# Side-chain replacements in a minibinder against a PepSY-like protein

The target is a putative beta-lactamase-inhibitor-like PepSY-like domain-containing protein from Bacteroidota.

Target sequence: MKKLATMLFLFVGMTINAQESVVTQNELPQEAQSFIKKHFSQYTLDYIILDKEYFSSDDYTVRFSEGLKIEFNEKGEWTEIDGNYTEIPTEFISKNITSYVKAKFANTRIVKIEKGFFGTQEVKLSNGLELEFDSKGNFKRVDD

Starting binder sequence: MSPRRREKLRRKSRLLYKYLRGNGLRGISFEELFSIIEELVEKLKSPKAVMAAAMEKLRKYFPQ

Backbone model:
């Protein structure tokens, strides 16, 4: 079962002996800085935490005063955007995903998106439903 | 473990659980999986030790 071993290897590195430090916006990877400027310019930066991991890649947690959170990997790619139950910007989300939500859940808004293993994407809606999509943006299931 | 670290671990464990469910994991709930993972991460200070123990504890939930 190489997939189990691979997944456990990636998972295990995430949380042991992490160092947390507050960093400035200029210390974010350039791609993360550009992403925030392009899509989140209306939000007020509160603070940024860098999680240094001994056995996996570092990551950044960006908090905004409005309660929104973005997590980035060490390359500056977002891995989670959590609107704290409010609608998030969706222009960077796959059209397959946004079209599916609009067609099947017309009275909802996307309040959270998270990247899973192997490019899957999880979407949380304003009504509390959680949806999983594959790497191409095709709907897989409603999560329990 | 701090509440922030625990919340982050729980979120990652949920992603792991969904992946494992799609790859044959049966007979264990997410809360049971998270309880196992949290205990191992707190007790074992080595990624290799956590991985080995997790594989051993979870093996019985996969069909042979």
């Amino acid at each position: 079962m190489k997939k189990l071993a691979t997944m456990l290897f990636l998972f295990v590195g995430m949380t042991i002996n992490a160092q947390e430090s507050v960093v400035t916006q200029n210390e974010l990877p350039q791609e993360a800085q550009s992403f925030i400027k392009k899509h989140f310019s209306q939000y007020t930066l509160d603070y940024i935490i860098l999680d240094k991991e001994y056995f996996s890649s570092d990551d950044y947690t960006v908090r905004f005063s409005e309660g929104l959170k973005i997590e980035f990997n060490e390359k500056g790619e977002w891995t989670e955007i959590d609107g704290n139950y409010t609608e998030i910007p969706t222009e960077f989300i796959s059209k397959n995903i946004t079209s599916y939500v609009k067609a099947k859940f017309a009275n909802t808004r996307i309040v959270k998106i998270e990247k899973g293993f192997f490019g899957t994407q999880e979407v949380k809606l304003s009504n509390g439903l959680e949806l999983e999509f594959d790497s191409k943006g095709n709907f897989k299931r409603v999560d329990d | 473990m701090s509440p922030r670290r625990r919340e982050k671990l729980r979120r990652k464990s949920r992603l792991l659980y969904k992946y494992l469910r799609g790859n044959g994991l049966r007979g264990i709930s997410f809360e049971e999986l998270f309880s196992i993972i949290e205990e191992l991460v707190e007790k074992l200070k080595s990624p290799k030790a956590v991985m080995a123990a997790a594989m051993e504890k979870l093996r019985k939930y996969f069909p042979q």

All structures and binding effects described here are computed, not measured.

## Helix 1 and the target's acidic strands

The first step makes the binder replacements R11V and S13I, and the variant is predicted to bind more weakly than the starting design, which remains the working design. In helix 1, R11 forms salt bridges with target E71, E80 and E114, whereas S13 only grazes target F11. The variant cannot be placed reliably. Valine cannot pair with those carboxylates, a likely cause, although the replacements are not tested separately.

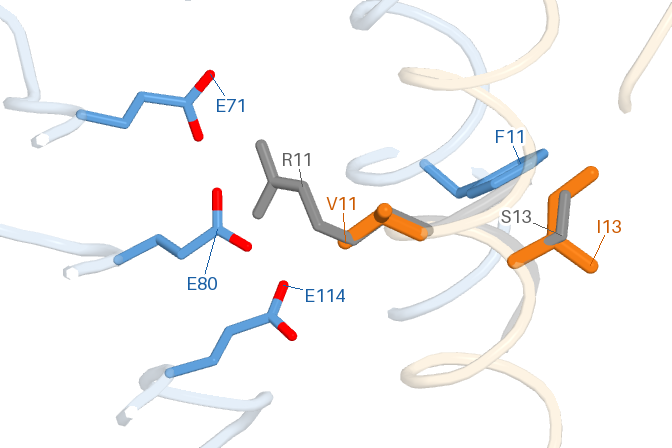
R11V and S13I overlaid on the earlier pose near target F11, E71, E80 and E114, with old side chains gray, new ones orange and target residues blue. Dashes in these pictures mark polar contacts in a single prediction; the description keeps to bonds found in a majority of the models.

With K18R and S46N in place, predicted binding is stronger, and both enter the working design. In helix 1, K18 pairs with target E122 and rests against D143. Arginine keeps these contacts and adds a salt bridge to target E130, plausibly because its broad guanidinium group can span neighboring carboxylates. Loop residue N46 makes no persistent contact, so R18 is the likelier contributor.

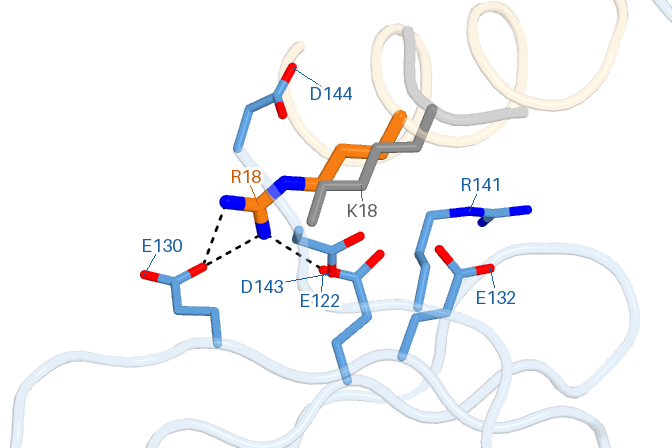
K18R among target E122, E130, D143 and D144.

Versus the working design, R4Q with Y19W is predicted to bind worse and is dropped. Near the start of helix 1, glutamine stays against target I49 but loses the arginine's salt bridges to target E20 and D51 and its hydrogen bond to T61. At the other end, W19 keeps target M7 and trades target F118 for K3. Either change could be responsible.

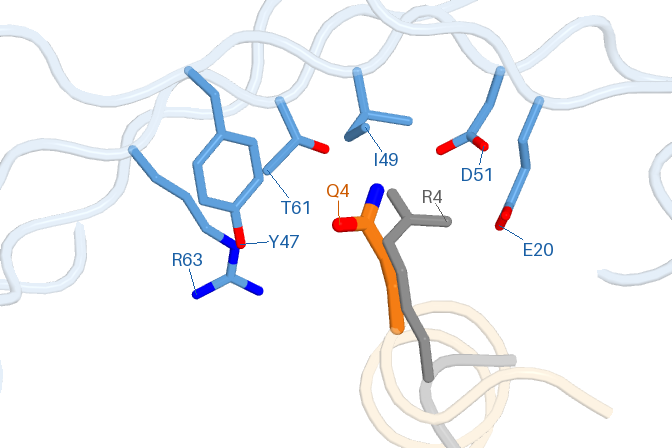
R4Q beside target E20, I49, D51 and T61.

## Helices 1 and 3 and the target's nonpolar side chains

The K12E and M51K variant is expected to bind far more weakly than the working design. K12 in helix 1 lies against target F11 and M14, and M51 in helix 3 against target L8 and F9. No dependable arrangement emerges for the variant. Bringing a negative charge toward an acidic target and putting lysine into a nonpolar contact could both be costly.

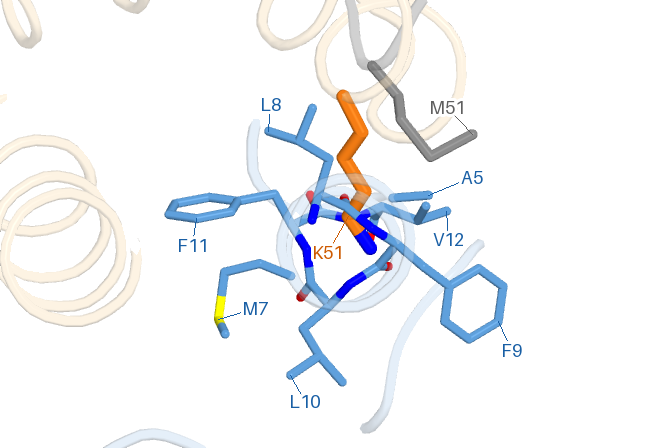
M51K overlaid on the earlier pose near target L8, F9 and V12.

With R4M, V41A and P47S in place, modelled binding is stronger, and all three are carried forward. The binder shifts on the target. In helix 3, P47 touches target V12 and F55, whereas S47 meets target F55 and S56 and forms a backbone-to-backbone hydrogen bond with Y54. Serine has the amide hydrogen that proline lacks, which may help here. A41 in helix 2 only brushes target Y54 and F55.

M4 touches target E20 without the former salt bridges, so a charge is evidently dispensable there. Nearby, binder S2 gains a hydrogen bond to target E20, and binder R5 one to the backbone of target K52. No single replacement can be credited.

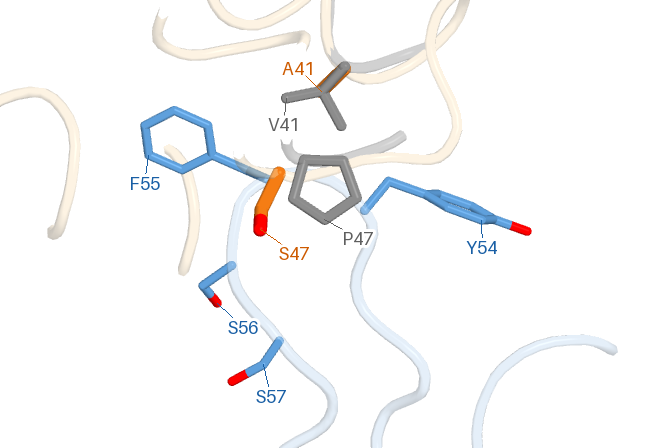
P47S and V41A near target Y54, F55 and S56, with the old binder overlaid on the new pose.

Versus the working design, the combination of R5K, K8E and R11M is expected to bind far worse. These helix 1 positions all supply salt bridges: R5 to target D51 and E53, K8 to target D59, and R11 to target E71, E80 and E114. The variant's placement is uncertain, but reversing one charge and removing another probably spoils the match to this acidic surface.

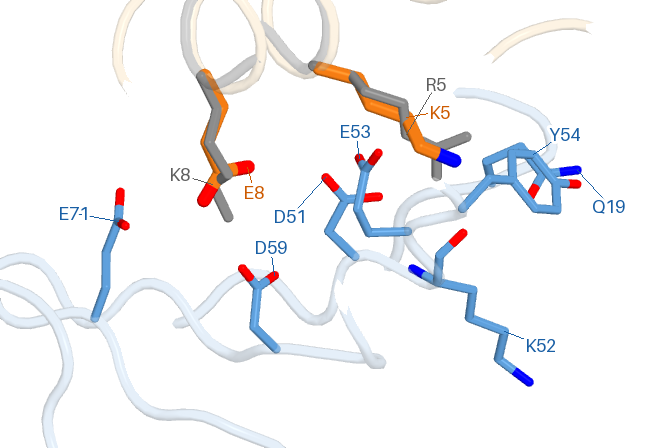
R5K and K8E overlaid on the earlier pose near target D51, E53, D59 and E71.

The M51K variant, now tested alone, is predicted to bind more weakly than the working design. In the shifted pose, M51 lies against target F55 and F117, and lysine retains only F55. An uncharged side chain appears better suited to these aromatic rings.

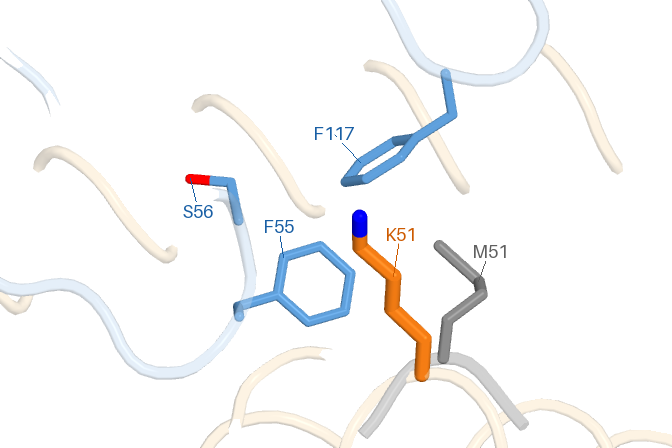
M51K beside target F55, S56 and F117.

With L9I and Y19M in place, predicted binding is far weaker, and neither is kept. In helix 1, L9 contacts target F55, and Y19 contacts target F118 and T120. The variant has no trustworthy pose to compare. Isoleucine branches close to the backbone and methionine lacks a flat ring, so either might disturb the fit despite being hydrophobic.

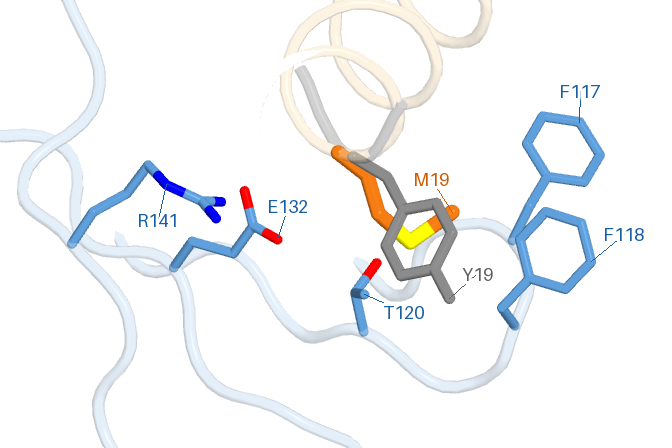
Y19M overlaid on the earlier pose near target F117, F118 and T120.

## The binder's loops and the surface around target F117

Versus the working design, S2N with N46D is predicted to bind far worse. Both positions lie in loops, where S2 donates a hydrogen bond to target E20 and N46 skims target Y54. The new contacts cannot be assigned with confidence. Asparagine may miss the geometry of the serine bond, and aspartate may be repelled by the acidic target.

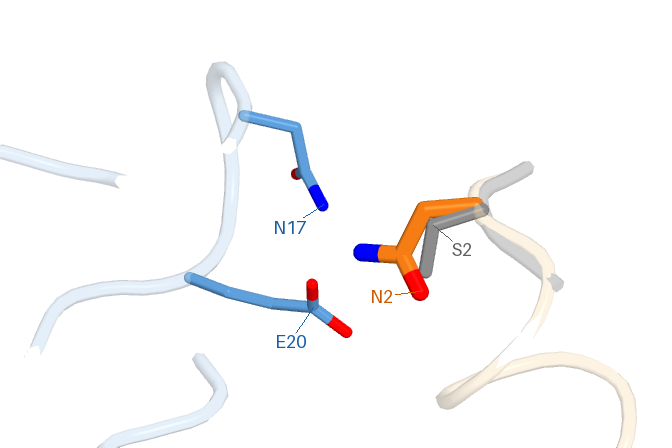
S2N overlaid on the earlier pose near target N17 and E20.

The K12R and M51Y variant is predicted to show stronger binding, and it becomes the working design. R12 keeps the lysine's salt bridge to target E114 and its contact with F117, and adds a hydrogen bond to the backbone of target K115. Y51 sets an aromatic ring against target F117, which binder L15 now also touches, while both replaced positions lose target F55. The gain may come from the added bond, a better fit around F117, or both.

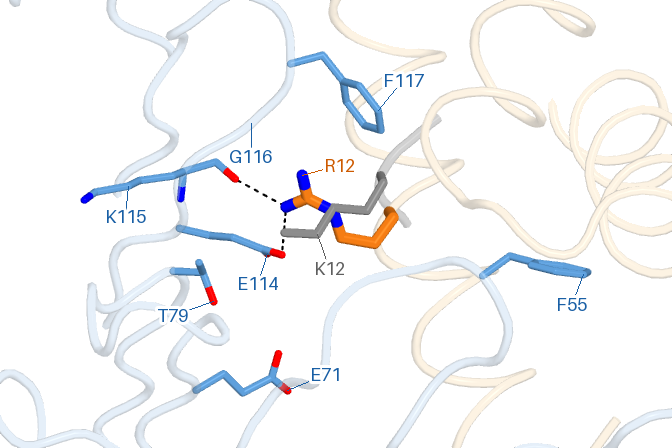
K12R beside target F55, E114, K115 and F117.

With L15T in place, computed binding is weaker than for the working design. In helix 1, L15 lies across target E114, F117 and E122. The shorter, more polar threonine no longer reaches F117, and binder R12 loses its salt bridge to target E114. Leucine therefore seems to provide useful nonpolar reach and may also steady its neighbor.

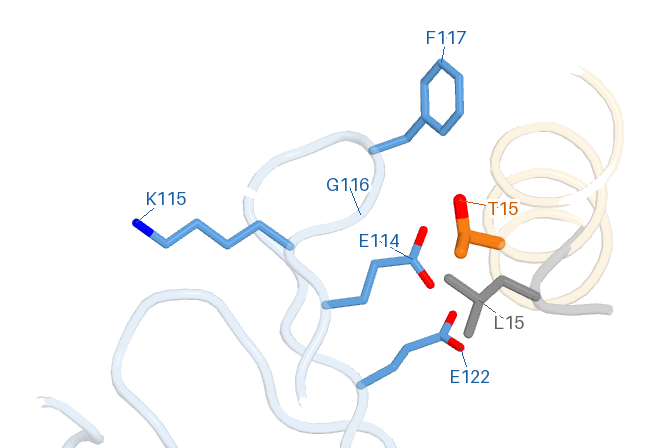
L15T beside target E114, F117 and E122.

Versus the working design, the combination of K45F, N46P and Y51E is expected to bind far worse. Loop residues K45 and N46 make only glancing contact with target F55 and S56, while Y51 rests on target F117. The variant settles into no reliable pose. A carboxylate is a poor partner for phenylalanine, although the loop replacements may also contribute.

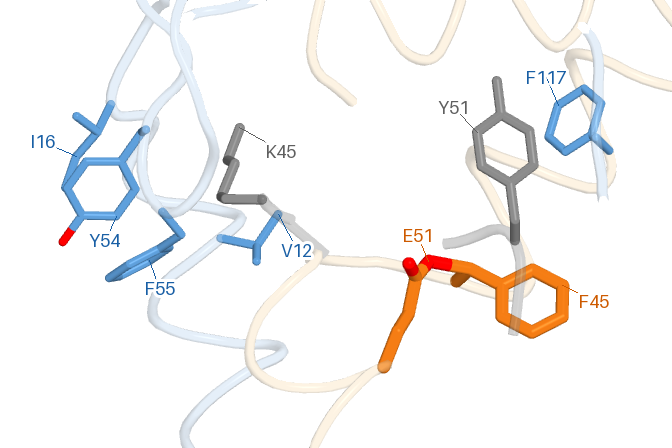
K45F and Y51E overlaid on the earlier pose near target Y54, F55 and F117.

## Helix 2 and the margin of the interface

The L33A variant is expected to bind more strongly, and the replacement joins the working design. Neither leucine nor alanine at this helix 2 position keeps a contact with the target. Elsewhere, binder M55 gains contact with target F118, and binder R11 comes near the like-charged target K112. A smaller side chain might let the helices adjust, but the contacts do not clearly explain the result.

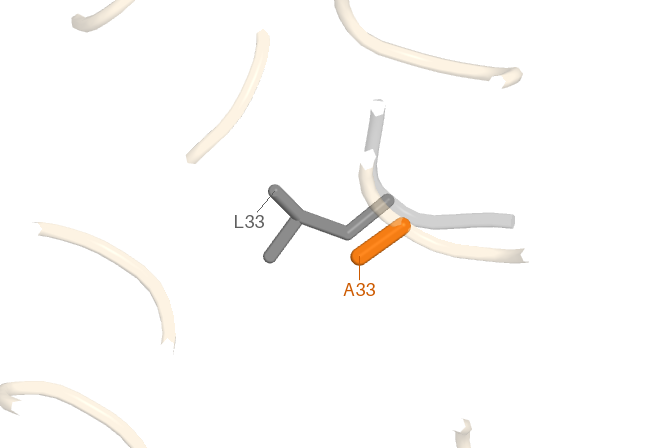
L33A, with no target residue close enough to be drawn.

## The charged face of helix 1

With M4Q, R5N and L15Y in place, predicted binding is far weaker than for the working design. M4 touches target E20 and I49, while R5 pairs with target D51 and hydrogen-bonds to target Q19 and the K52 backbone. The variant cannot be positioned with confidence. Asparagine lacks arginine's charge and reach, and tyrosine may crowd the leucine's place by target E114, F117 and E122, but the causes cannot be separated.

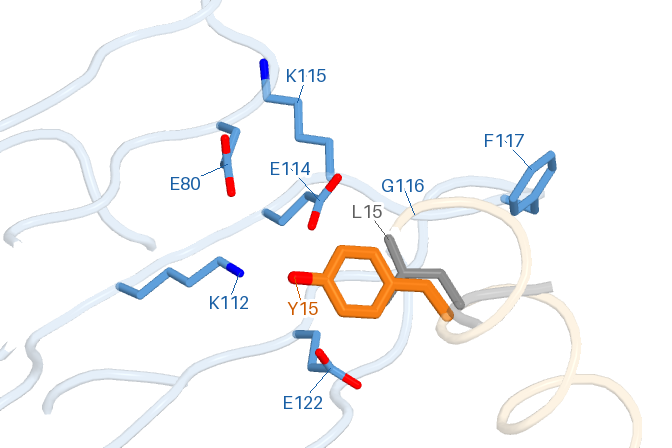
L15Y overlaid on the earlier pose near target E114, F117 and E122.

Versus the working design, R18K with N46P is predicted to bind worse. R18 by now forms salt bridges with target E122, E130 and D144, and lysine loses the one to D144. In the loop, proline replaces a hydrogen bond to the backbone of target F55 with a simple packing contact. Either lost interaction could matter.

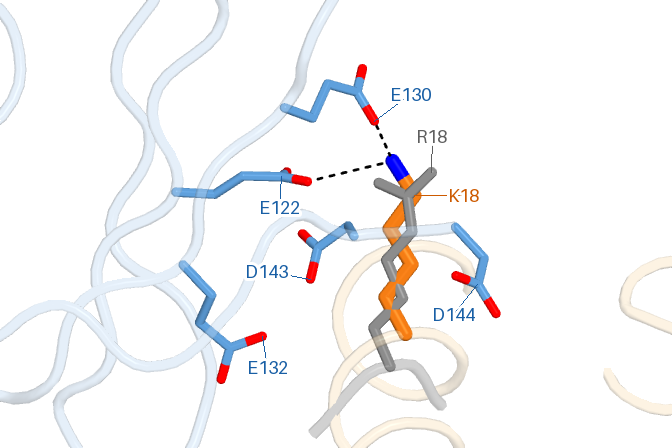
R18K among target E122, E130, D143 and D144.

The R11H, Y19W and K45Y variant is expected to bind far more weakly than the working design. Histidine, shorter and mostly neutral, hydrogen-bonds to target E114 but loses the salt bridges to E71, E80 and E114. W19 keeps target F118 but not T120, and Y45 gains target F55. The lost charge at binder position 11 is a plausible cause, consistent with the valine and methionine variants, though none isolates it.

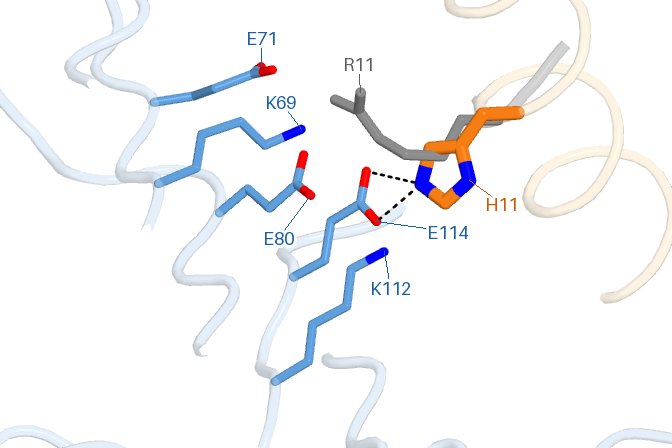
R11H among target K69, E71, E80, K112 and E114.

With R5K and R12M in place, modelled binding is far weaker, and neither is kept. The pose shifts, and K5 lies against target E53 and F55 without the arginine's bonds to target Q19, D51 and K52. M12 touches target S56 and F117 but cannot reproduce the bonds to target E114 and K115. These arginines may hold helix 1 in register through both charge pairing and backbone hydrogen bonds.

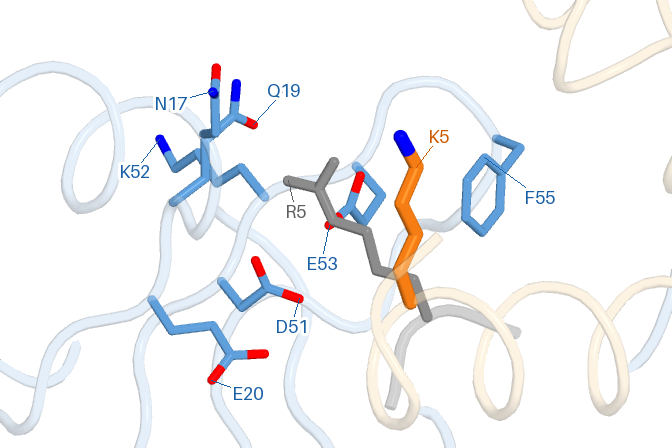
R5K near target Q19, D51, K52, E53 and F55.

Versus the working design, the combination of R18D, G22N and S47A is expected to bind far worse. No credible pose is obtained. Aspartate would face target E122, E130 and D144 with a like charge, and alanine lacks the hydroxyl with which S47 bonds to target E53 and S56. G22, at the end of helix 1, scarcely meets target R141, so its part is unclear.

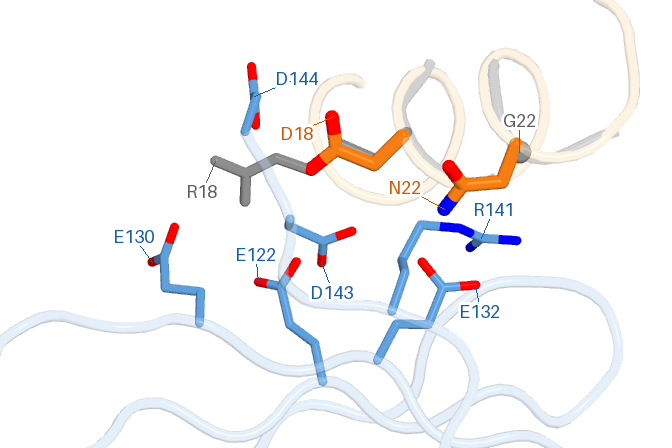
R18D and G22N overlaid on the earlier pose near target E122, E130, R141 and D144.

The R18K variant, on its own, is predicted to bind far more weakly than the working design. Lysine again keeps target E122, E130 and D143 but loses D144. This isolates a preference for arginine, probably reflecting its reach, although the modest contact change hardly explains so large a penalty. The milder result alongside N46P suggests that proline partly offsets the loss.

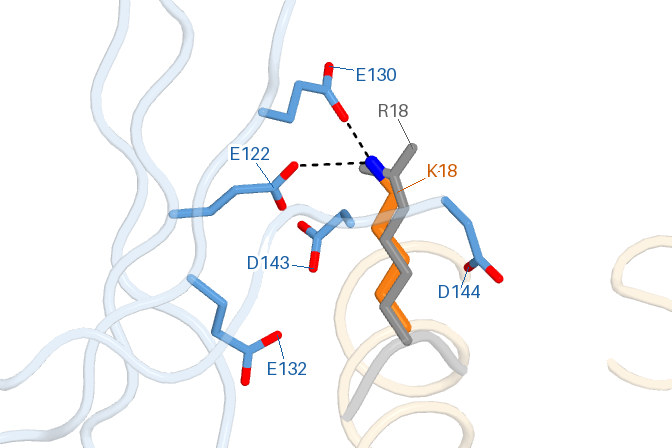
R18K beside target E122, E130, E132, D143 and D144.

## The whole interface

The best design is the working design reached with L33A. It carries R4M, K12R, K18R, L33A, V41A, S46N, P47S and M51Y, and is predicted to bind far better than the starting design, with a confidently modelled interface.

Final binder sequence: MSPMRREKLRRRSRLLYRYLRGNGLRGISFEEAFSIIEELAEKLKNSKAVYAAAMEKLRKYFPQ

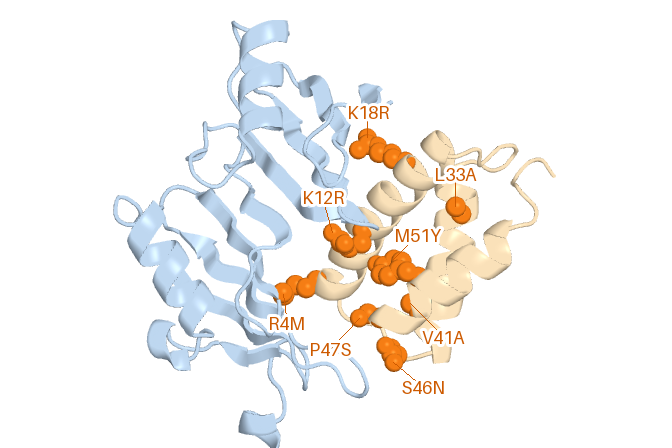
The final complex, with the target pale blue, the binder pale orange and side chains that differ from the start as orange spheres.

The predictions favor a positively charged helix laid along the target's acidic strands. Binder R5 pairs with target D51, K8 with D59 and E71, R11 with E71, E80 and E114, R12 with E114, and R18 with E122, E130 and D144. Arginine is directly preferred over lysine at position 18. At positions 5 and 12 it also bonds to the target backbone, though the support there comes from combined replacements.

They also favor sizeable uncharged side chains at the target's aromatic patch, with binder L15, L16 and Y51 on target F117, and binder Y19 and M55 on target F118. Small polar residues suit the edges, where binder S2 bonds to target E20, and binder N46 and S47 to the target loop from E53 to S56. Position 4 needs no charge, and alanine is preferred over leucine at position 33 without lasting target contact.

The predictions disfavor lysine at binder positions 18 and 51 and threonine at position 15. With less certainty about individual causes, they also argue against acidic residues at positions 8, 12, 18, 46 or 51, removing the charge at 5, 11 or 12, and exchanging Y19 for tryptophan or methionine.